Interviewer: The target is a peptidoglycan-binding domain-containing protein from Streptomyces: TPTPTPPAADPDGPGTLREGATGPEVTELQERLLRIPDVYRDGSTSGRYDPALTAAVARFQLWYGIRGDETGVYGNDTRLALESRTAPVVD

The starting nanobody, numbered sequentially and not by an antibody scheme, is: DVQLQESGGGLVQAGGSLRLSCAASGSIADFEITGWWRQAPGKEREFVARIMRDGGTLLADSVKGRFTISIDSAENTLALQMNRLKPEDTAVYYCFALDDRLYWGQGTQVTVSS

Computed backbone of the complex, before any changes:
């Protein structure tokens, strides 16, 4: 890939999501992004981290100046920022 | 299929200037957000700057006041003007472009000698 990943003891860390991930954590991410204006266009709650979700996460990061995670990767810094801007996902 | 190509890298003395360019196979101005990341050998990648279609810019604190990001409509390129370069600016610089997808270039080496 053109974007190198830094070396780490746990390269993805607990709770990091990236393109190819599936499951209820991805659905929660999608639901939260749908609450942010104009970030997840034509978004879905499919539970699949597809290229459209990668673009949405990148857009969120770049608009809000989140720099601690790789662009397009939902890591701890991005999660904290998104959760602080959205209510807990209850249904 | 979008392809991004960086140019303008090279070797420069500390205090000098370089101008990086990033060309897209389509129109660079059609992207919502374009920008630059960098990675020094053995270090984590680092955000450098991004520019939005409406002209809004964001630069990393480490380069603020020294680097300027712009879209050159006449050349159809994203540009990064790097002034007062320091040895710690030595890195491979990658451009990126975002619309419905996130695209990356292959990188261009910038080396700043002390």
């Amino acid at each position: 890939t053109p974007t190198p990943t830094p070396p780490a003891a746990d390269p993805d860390g607990p709770g990091t999501l990236r393109e190819g991930a599936t499951g209820p954590e991805v659905t929660e991410l999608q639901e939260r992004l749908l609450r942010i204006p104009d970030v997840y266009r034509d978004g879905s709650t499919s539970g699949r981290y597809d290229p459209a979700l990668t673009a949405a996460v990148a857009r969120f990061q770049l608009w809000y100046g989140i720099r601690g995670d790789e662009t397009g990767v939902y890591g701890n810094d991005t999660r904290l920022a998104l959760e602080s801007r959205t209510a807990p996902v209850v249904d | 299929d979008v392809q991004l190509q960086e140019s303008g890298g090279g070797l420069v003395q500390a205090g000098g200037s370089l101008r990086l360019s990033c060309a897209a196979s389509g129109s660079i101005a059609d992207f919502e957000i374009t920008g630059w990341w960098r990675q020094a050998p053995g270090k984590e990648r680092e955000f450098v700057a991004r520019i939005m279609r409406d002209g809004g810019t964001l630069l990393a604190d480490s380069v603020k006041g020294r680097f300027t990001i712009s879209i050159d409509s006449a050349e159809n390129t994203l540009a990064l003007q790097m002034n007062r370069l320091k040895p710690e600016d030595t890195a491979v610089y990658y451009c990126f472009a975002l619309d419905d997808r996130l695209y990356w270039g292959q990188g261009t080496q910038v080396t700043v000698s002390s």

Designer: Every structure here, and every gain, loss or unchanged result, is computed rather than measured.

Interviewer: What does R50->M do in the binder's CDR2?

Designer: The modelled interaction gets stronger, and this variant becomes the incumbent. Arginine lies against target L62 and hydrogen-bonds to its backbone, while methionine keeps only the packing. Binder F47 gains contact with target L62, and binder L102 with target T54. Meanwhile binder W37 loses its hydrogen bond to target T71, and binder M52 leaves target W63. An uncharged side chain may suit the nonpolar leucine better.

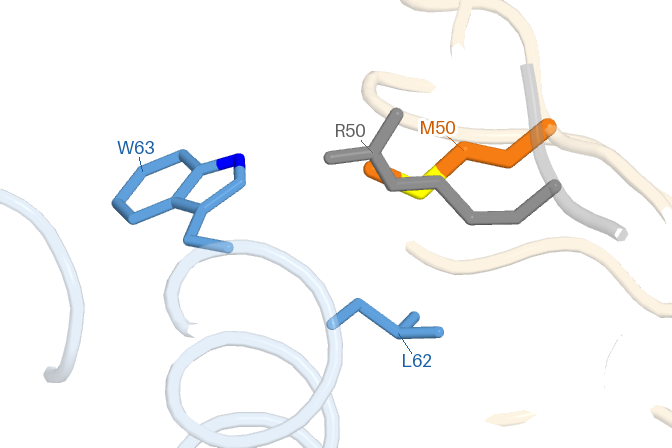
R50->M beside target L62 and W63, with the old side chain gray, the new one orange and target residues blue. Here and below, any dashes link polar atoms that lie close in one sampled model; a bond that most other predictions lack is treated as absent in the text.

Interviewer: And M52->Q, in the same loop?

Designer: Its predicted effect is positive, so it is carried forward. In the incumbent, methionine has no steady partner, whereas glutamine hydrogen-bonds to target W63. The two are similar in length, and the polar amide plausibly makes an idle position useful.

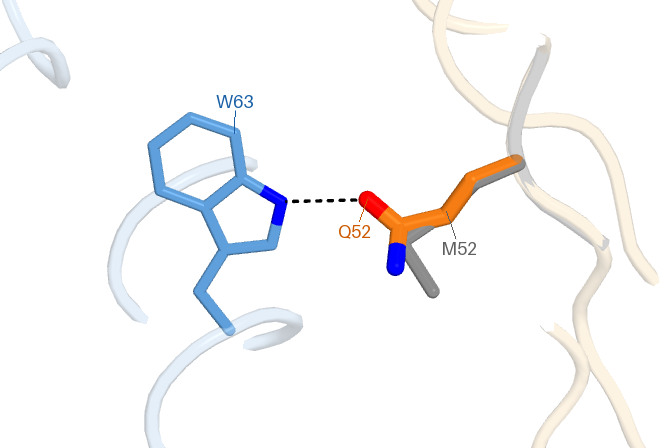
M52->Q near target W63, with the old binder laid onto the new pose.

Interviewer: What happens with L102->I in CDR3?

Designer: The modelled interaction gets much weaker, and the incumbent stays. Leucine rests against target T54, A58 and T71, but with isoleucine the binder cannot be placed reliably. Both are hydrophobic and equal in size, so shape is the likely issue: isoleucine branches closer to the backbone.

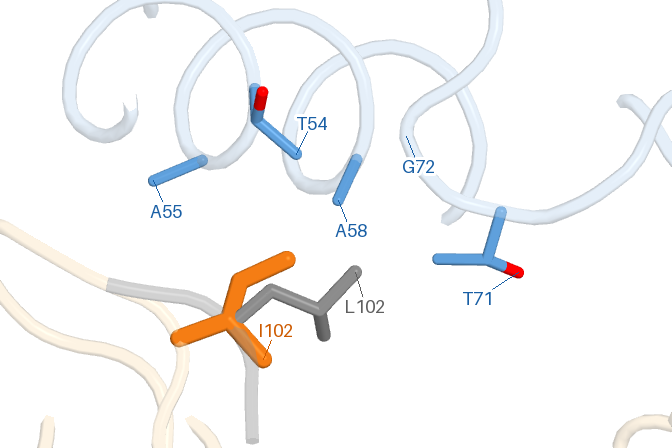
L102->I among target T54, A55, A58, T71 and G72.

Interviewer: How about M50->Y + D100->N + L102->I, spanning CDR2 and CDR3?

Designer: The predicted effect is negative, and the set is dropped. Tyrosine lies against target L62 as methionine does. Binder D100 grazes target P51, A52 and A55, and asparagine only A55. Isoleucine trades leucine's packing for faint contact with target T54, A55 and A58. The binder also shifts, and its Q52 loses the hydrogen bond to target W63. Isoleucine is a suspect given its result alone, though this variant cannot apportion blame.

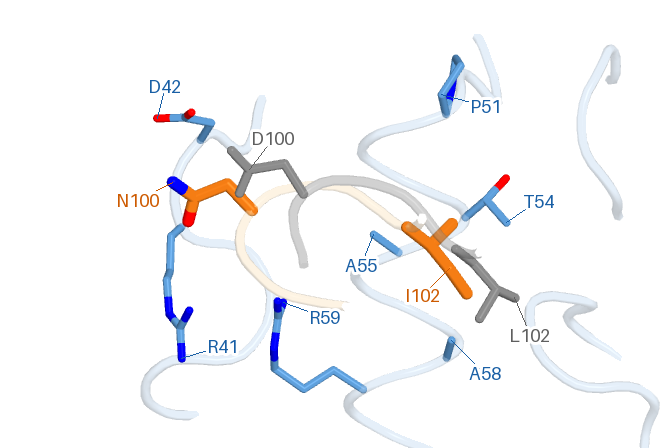
L102->I and D100->N, with target residues including P51, T54, A55 and A58.

Interviewer: What about M50->Y + L58->V + D100->N?

Designer: This combination makes the modelled interaction stronger, and all three mutations enter the incumbent. Tyrosine keeps the packing against target L62 and adds a hydrogen bond to its backbone. Binder position 58, in CDR2, only brushes target R67 with either residue. Binder position 100 stays at the fringe of target P51, A52 and A55, now also R59. The new hydrogen bond is an appealing explanation, but no mutation is isolated here.

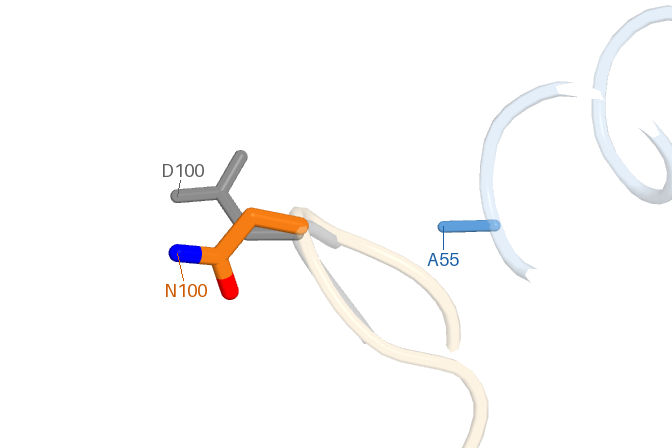
D100->N beside target A55.

Interviewer: How does L98->S in CDR3 fare?

Designer: The predicted effect is strongly negative, so leucine stays. It sits against A55, A58 and R59 along a target helix, and the serine variant has no dependable bound arrangement. Alanines offer a small nonpolar surface that leucine can cover, while serine is probably too short and polar to do so.

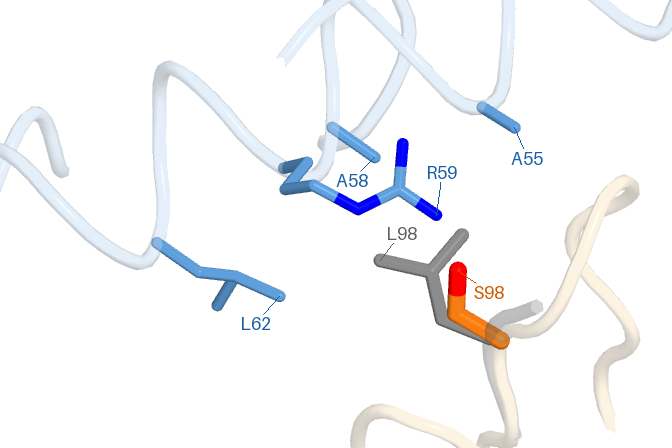
L98->S near target A55, A58, R59 and L62, with the variant laid onto the earlier design's pose.

Interviewer: And D30->S in CDR1?

Designer: The modelled interaction is essentially unchanged, and the incumbent keeps aspartate. Neither residue makes lasting contact with the target, which fits the indifference to removing this charge.

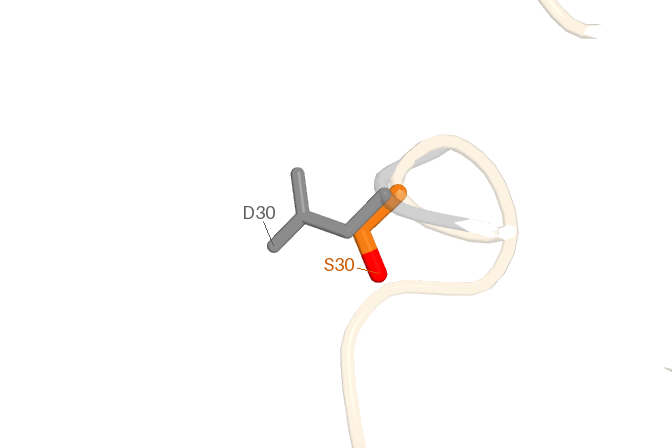
D30->S, with no target residue close enough to be drawn.

Interviewer: What does L102->V do?

Designer: It makes the modelled interaction weaker and is not kept. The incumbent's leucine touches both T54 on the target helix and T71 in a target loop. Valine contacts target T54 and A55 but loses T71, which suggests it is too short to span helix and loop.

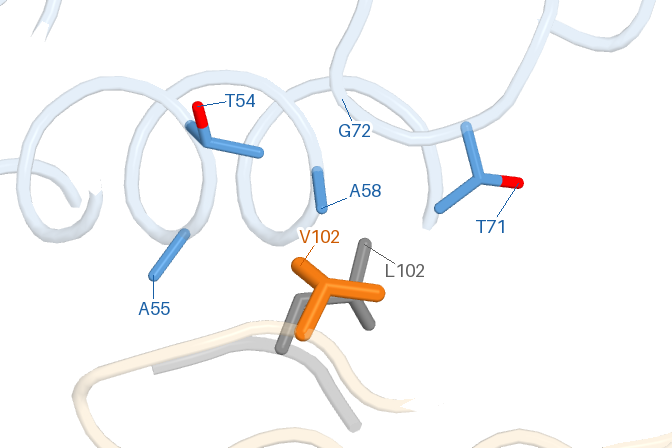
L102->V among target T54, A55, A58, T71 and G72.

Interviewer: What comes of F96->V + N100->V + L102->F, all in CDR3?

Designer: A large negative predicted effect, which leaves the incumbent in place. Before the change, binder F96 lies against target L62, binder N100 skims the helix, and binder L102 meets target T54 and T71. Afterwards no trustworthy placement emerges. Shrinking one packing residue while enlarging another could spoil the fit, but the contributions cannot be separated.

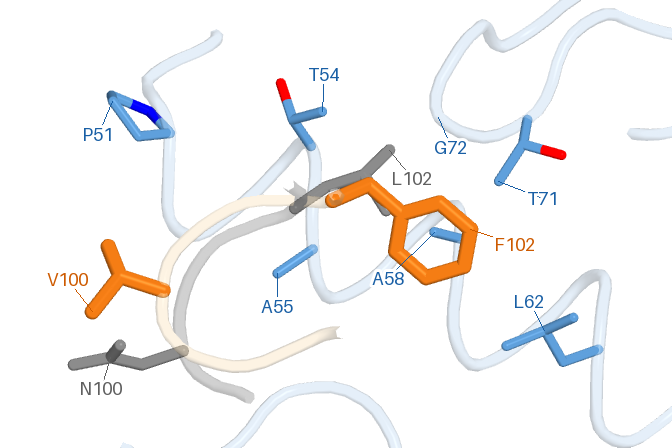
L102->F and N100->V, with target residues including P51, T54, A55 and T71.

Interviewer: How about E32->Q in CDR1?

Designer: The predicted effect is neutral, so glutamate remains. It forms salt bridges with target R41 and R59 and also leans on R59. Glutamine gives up the salt bridges but hydrogen-bonds to R59 and rests against both R59 and target W63. Those contacts may compensate, so a negative charge does not appear essential.

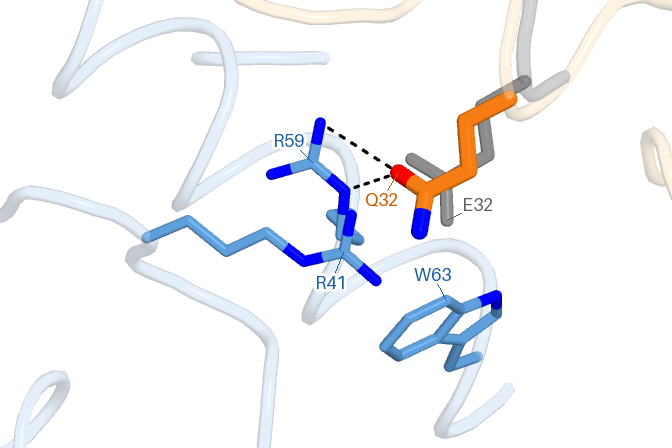
E32->Q beside target R41, R59 and W63.

Interviewer: And E32->R?

Designer: The modelled interaction becomes far weaker, and the mutation is discarded. Where glutamate pairs with target R41 and R59, the arginine variant finds no reliable position. Bringing a positive charge toward those arginines probably causes repulsion.

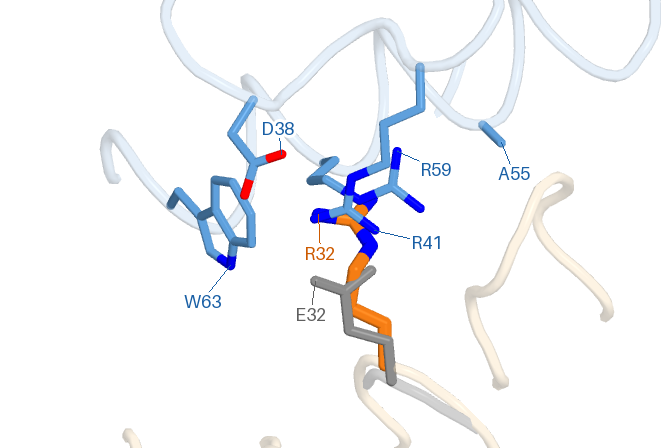
E32->R near target D38, R41, A55, R59 and W63, with the variant laid onto the earlier design's pose.

Interviewer: What about E32->Y?

Designer: Here the predicted effect is sharply negative, and the incumbent holds. The complex is too uncertain to assign new contacts. Losing glutamate's salt bridges is unlikely to be the whole reason, since glutamine loses them too. A bulky, rigid ring may fit poorly beside target R59.

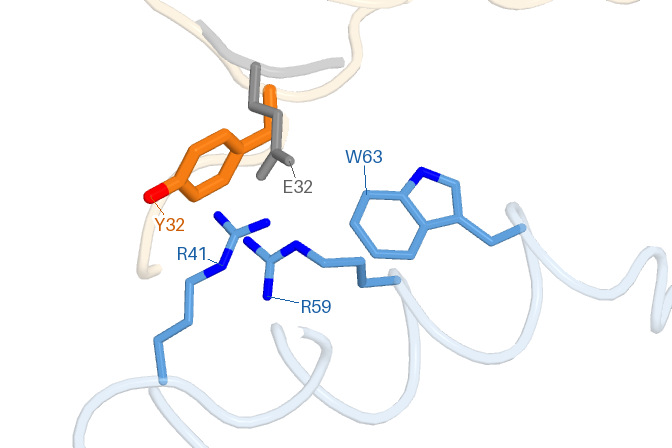
E32->Y near target R41, R59 and W63, with the variant laid onto the earlier design's pose.

Interviewer: What happens with Y50->R, which restores the starting residue?

Designer: The modelled interaction gets much weaker, so tyrosine is retained. It offers target L62 both packing and a backbone hydrogen bond, whereas this variant has no convincing docked arrangement. Arginine makes those same kinds of contact in the starting design, so contacts alone do not explain the size of the drop. Its charge may be unwelcome beside leucine, consistent with the earlier gain from methionine.

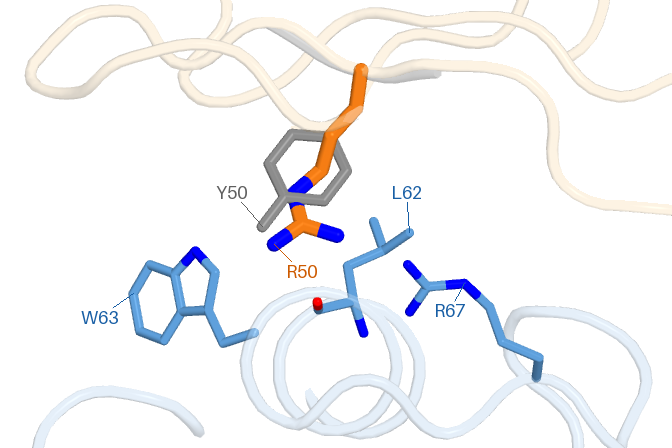
Y50->R near target L62, W63 and R67, with the variant laid onto the earlier design's pose.

Interviewer: How does L102->S turn out?

Designer: Its predicted effect is strongly negative, and leucine stays. Packing against target T54 and T71 gives way to glancing contact with T54 and A55. Elsewhere, binder Q52 loses its hydrogen bond to target W63, binder F96 leaves target L62, and binder R101 leaves target P51, although binder W37 gains contact with L62. These scattered losses suggest that leucine helps seat the whole interface.

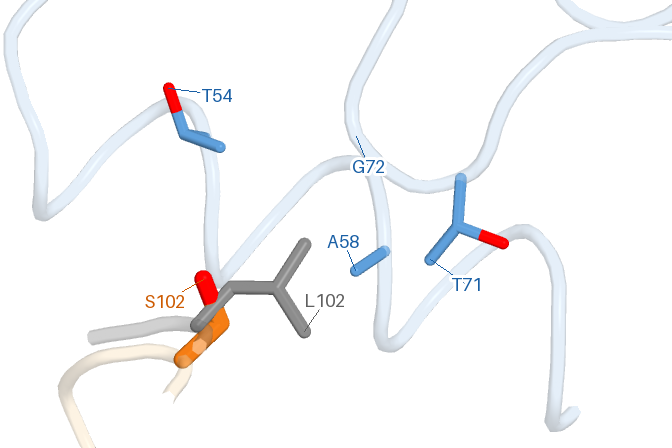
L102->S among target T54, A58, T71 and G72.

Interviewer: And E32->I?

Designer: A much weaker modelled interaction results, and glutamate is kept. No credible complex replaces the one with salt bridges to target R41 and R59. Isoleucine is branched and nonpolar, so it presumably fails to give R59 the polar partner that glutamate or glutamine supplies.

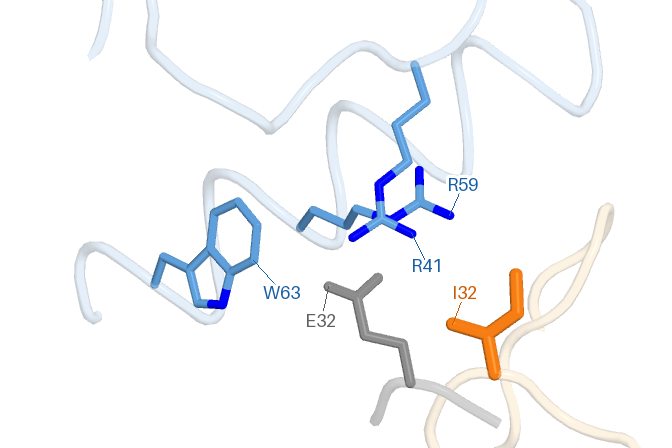
E32->I beside target R41, R59 and W63.

Interviewer: What does Y50->K do?

Designer: The predicted effect is large and negative, leaving the incumbent as it is. Tyrosine's ring and hydrogen bond at target L62 are removed, and the binder's placement becomes unreliable. With lysine faring like arginine, a flexible, positively charged side chain seems a poor match for this patch.

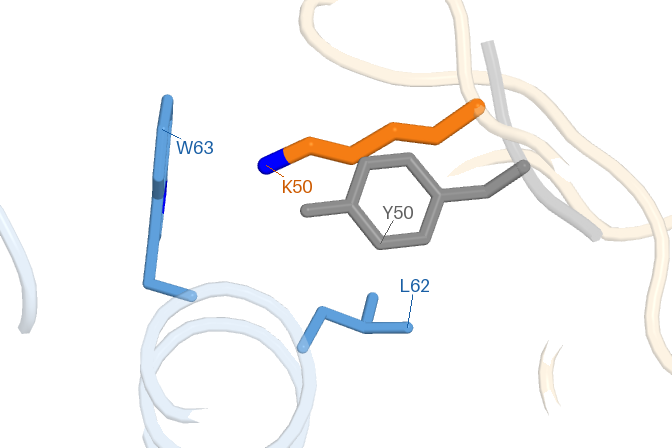
Y50->K beside target L62 and W63.

Interviewer: Which design is best overall?

Designer: The one carrying R50->Y + M52->Q + L58->V + D100->N relative to the start: DVQLQESGGGLVQAGGSLRLSCAASGSIADFEITGWWRQAPGKEREFVAYIQRDGGTVLADSVKGRFTISIDSAENTLALQMNRLKPEDTAVYYCFALDNRLYWGQGTQVTVSS

Its modelled interaction is far stronger than the starting design's, though confidence in the predicted interface is only moderate.

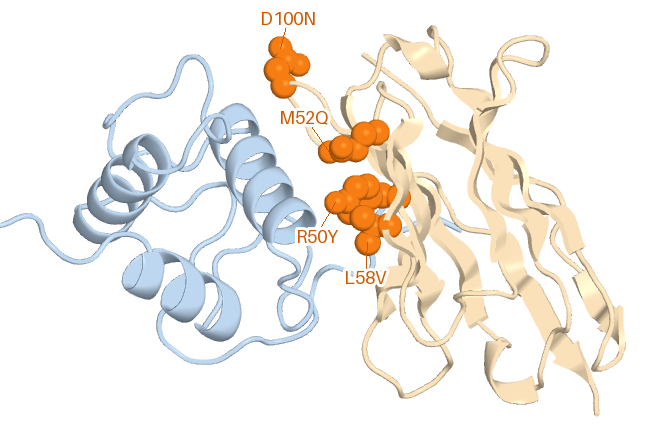
The whole final complex, with the target pale blue, the binder pale orange and side chains that differ from the start as orange spheres.

Interviewer: So what does this target want from a binder?

Designer: The predictions favor well-fitted hydrophobic contact along the target's helical surface. Binder L98 covers target A55, A58 and R59, and binder L102 links target T54 to T71. Leucine is preferred at both, and at 102 even isoleucine and valine fall short. Target L62 is surrounded by binder I33, F47, Y50 and F96, although of these only position 50 is varied alone. There the predictions favor an uncharged side chain that packs well, with tyrosine in the best design.

Around that core, they favor matched polar groups: glutamine at binder 52 for target W63, and glutamate or glutamine at binder 32 for target R59, which also hydrogen-bonds to the backbone of binder D99. The binder's framework residues W37, R45 and W104 meet the target loop from D69 to T71, but no variant tests their importance.

The predictions argue against positive charge at binder 32 or 50, tyrosine or isoleucine at 32, and small polar residues such as serine at 98 or 102.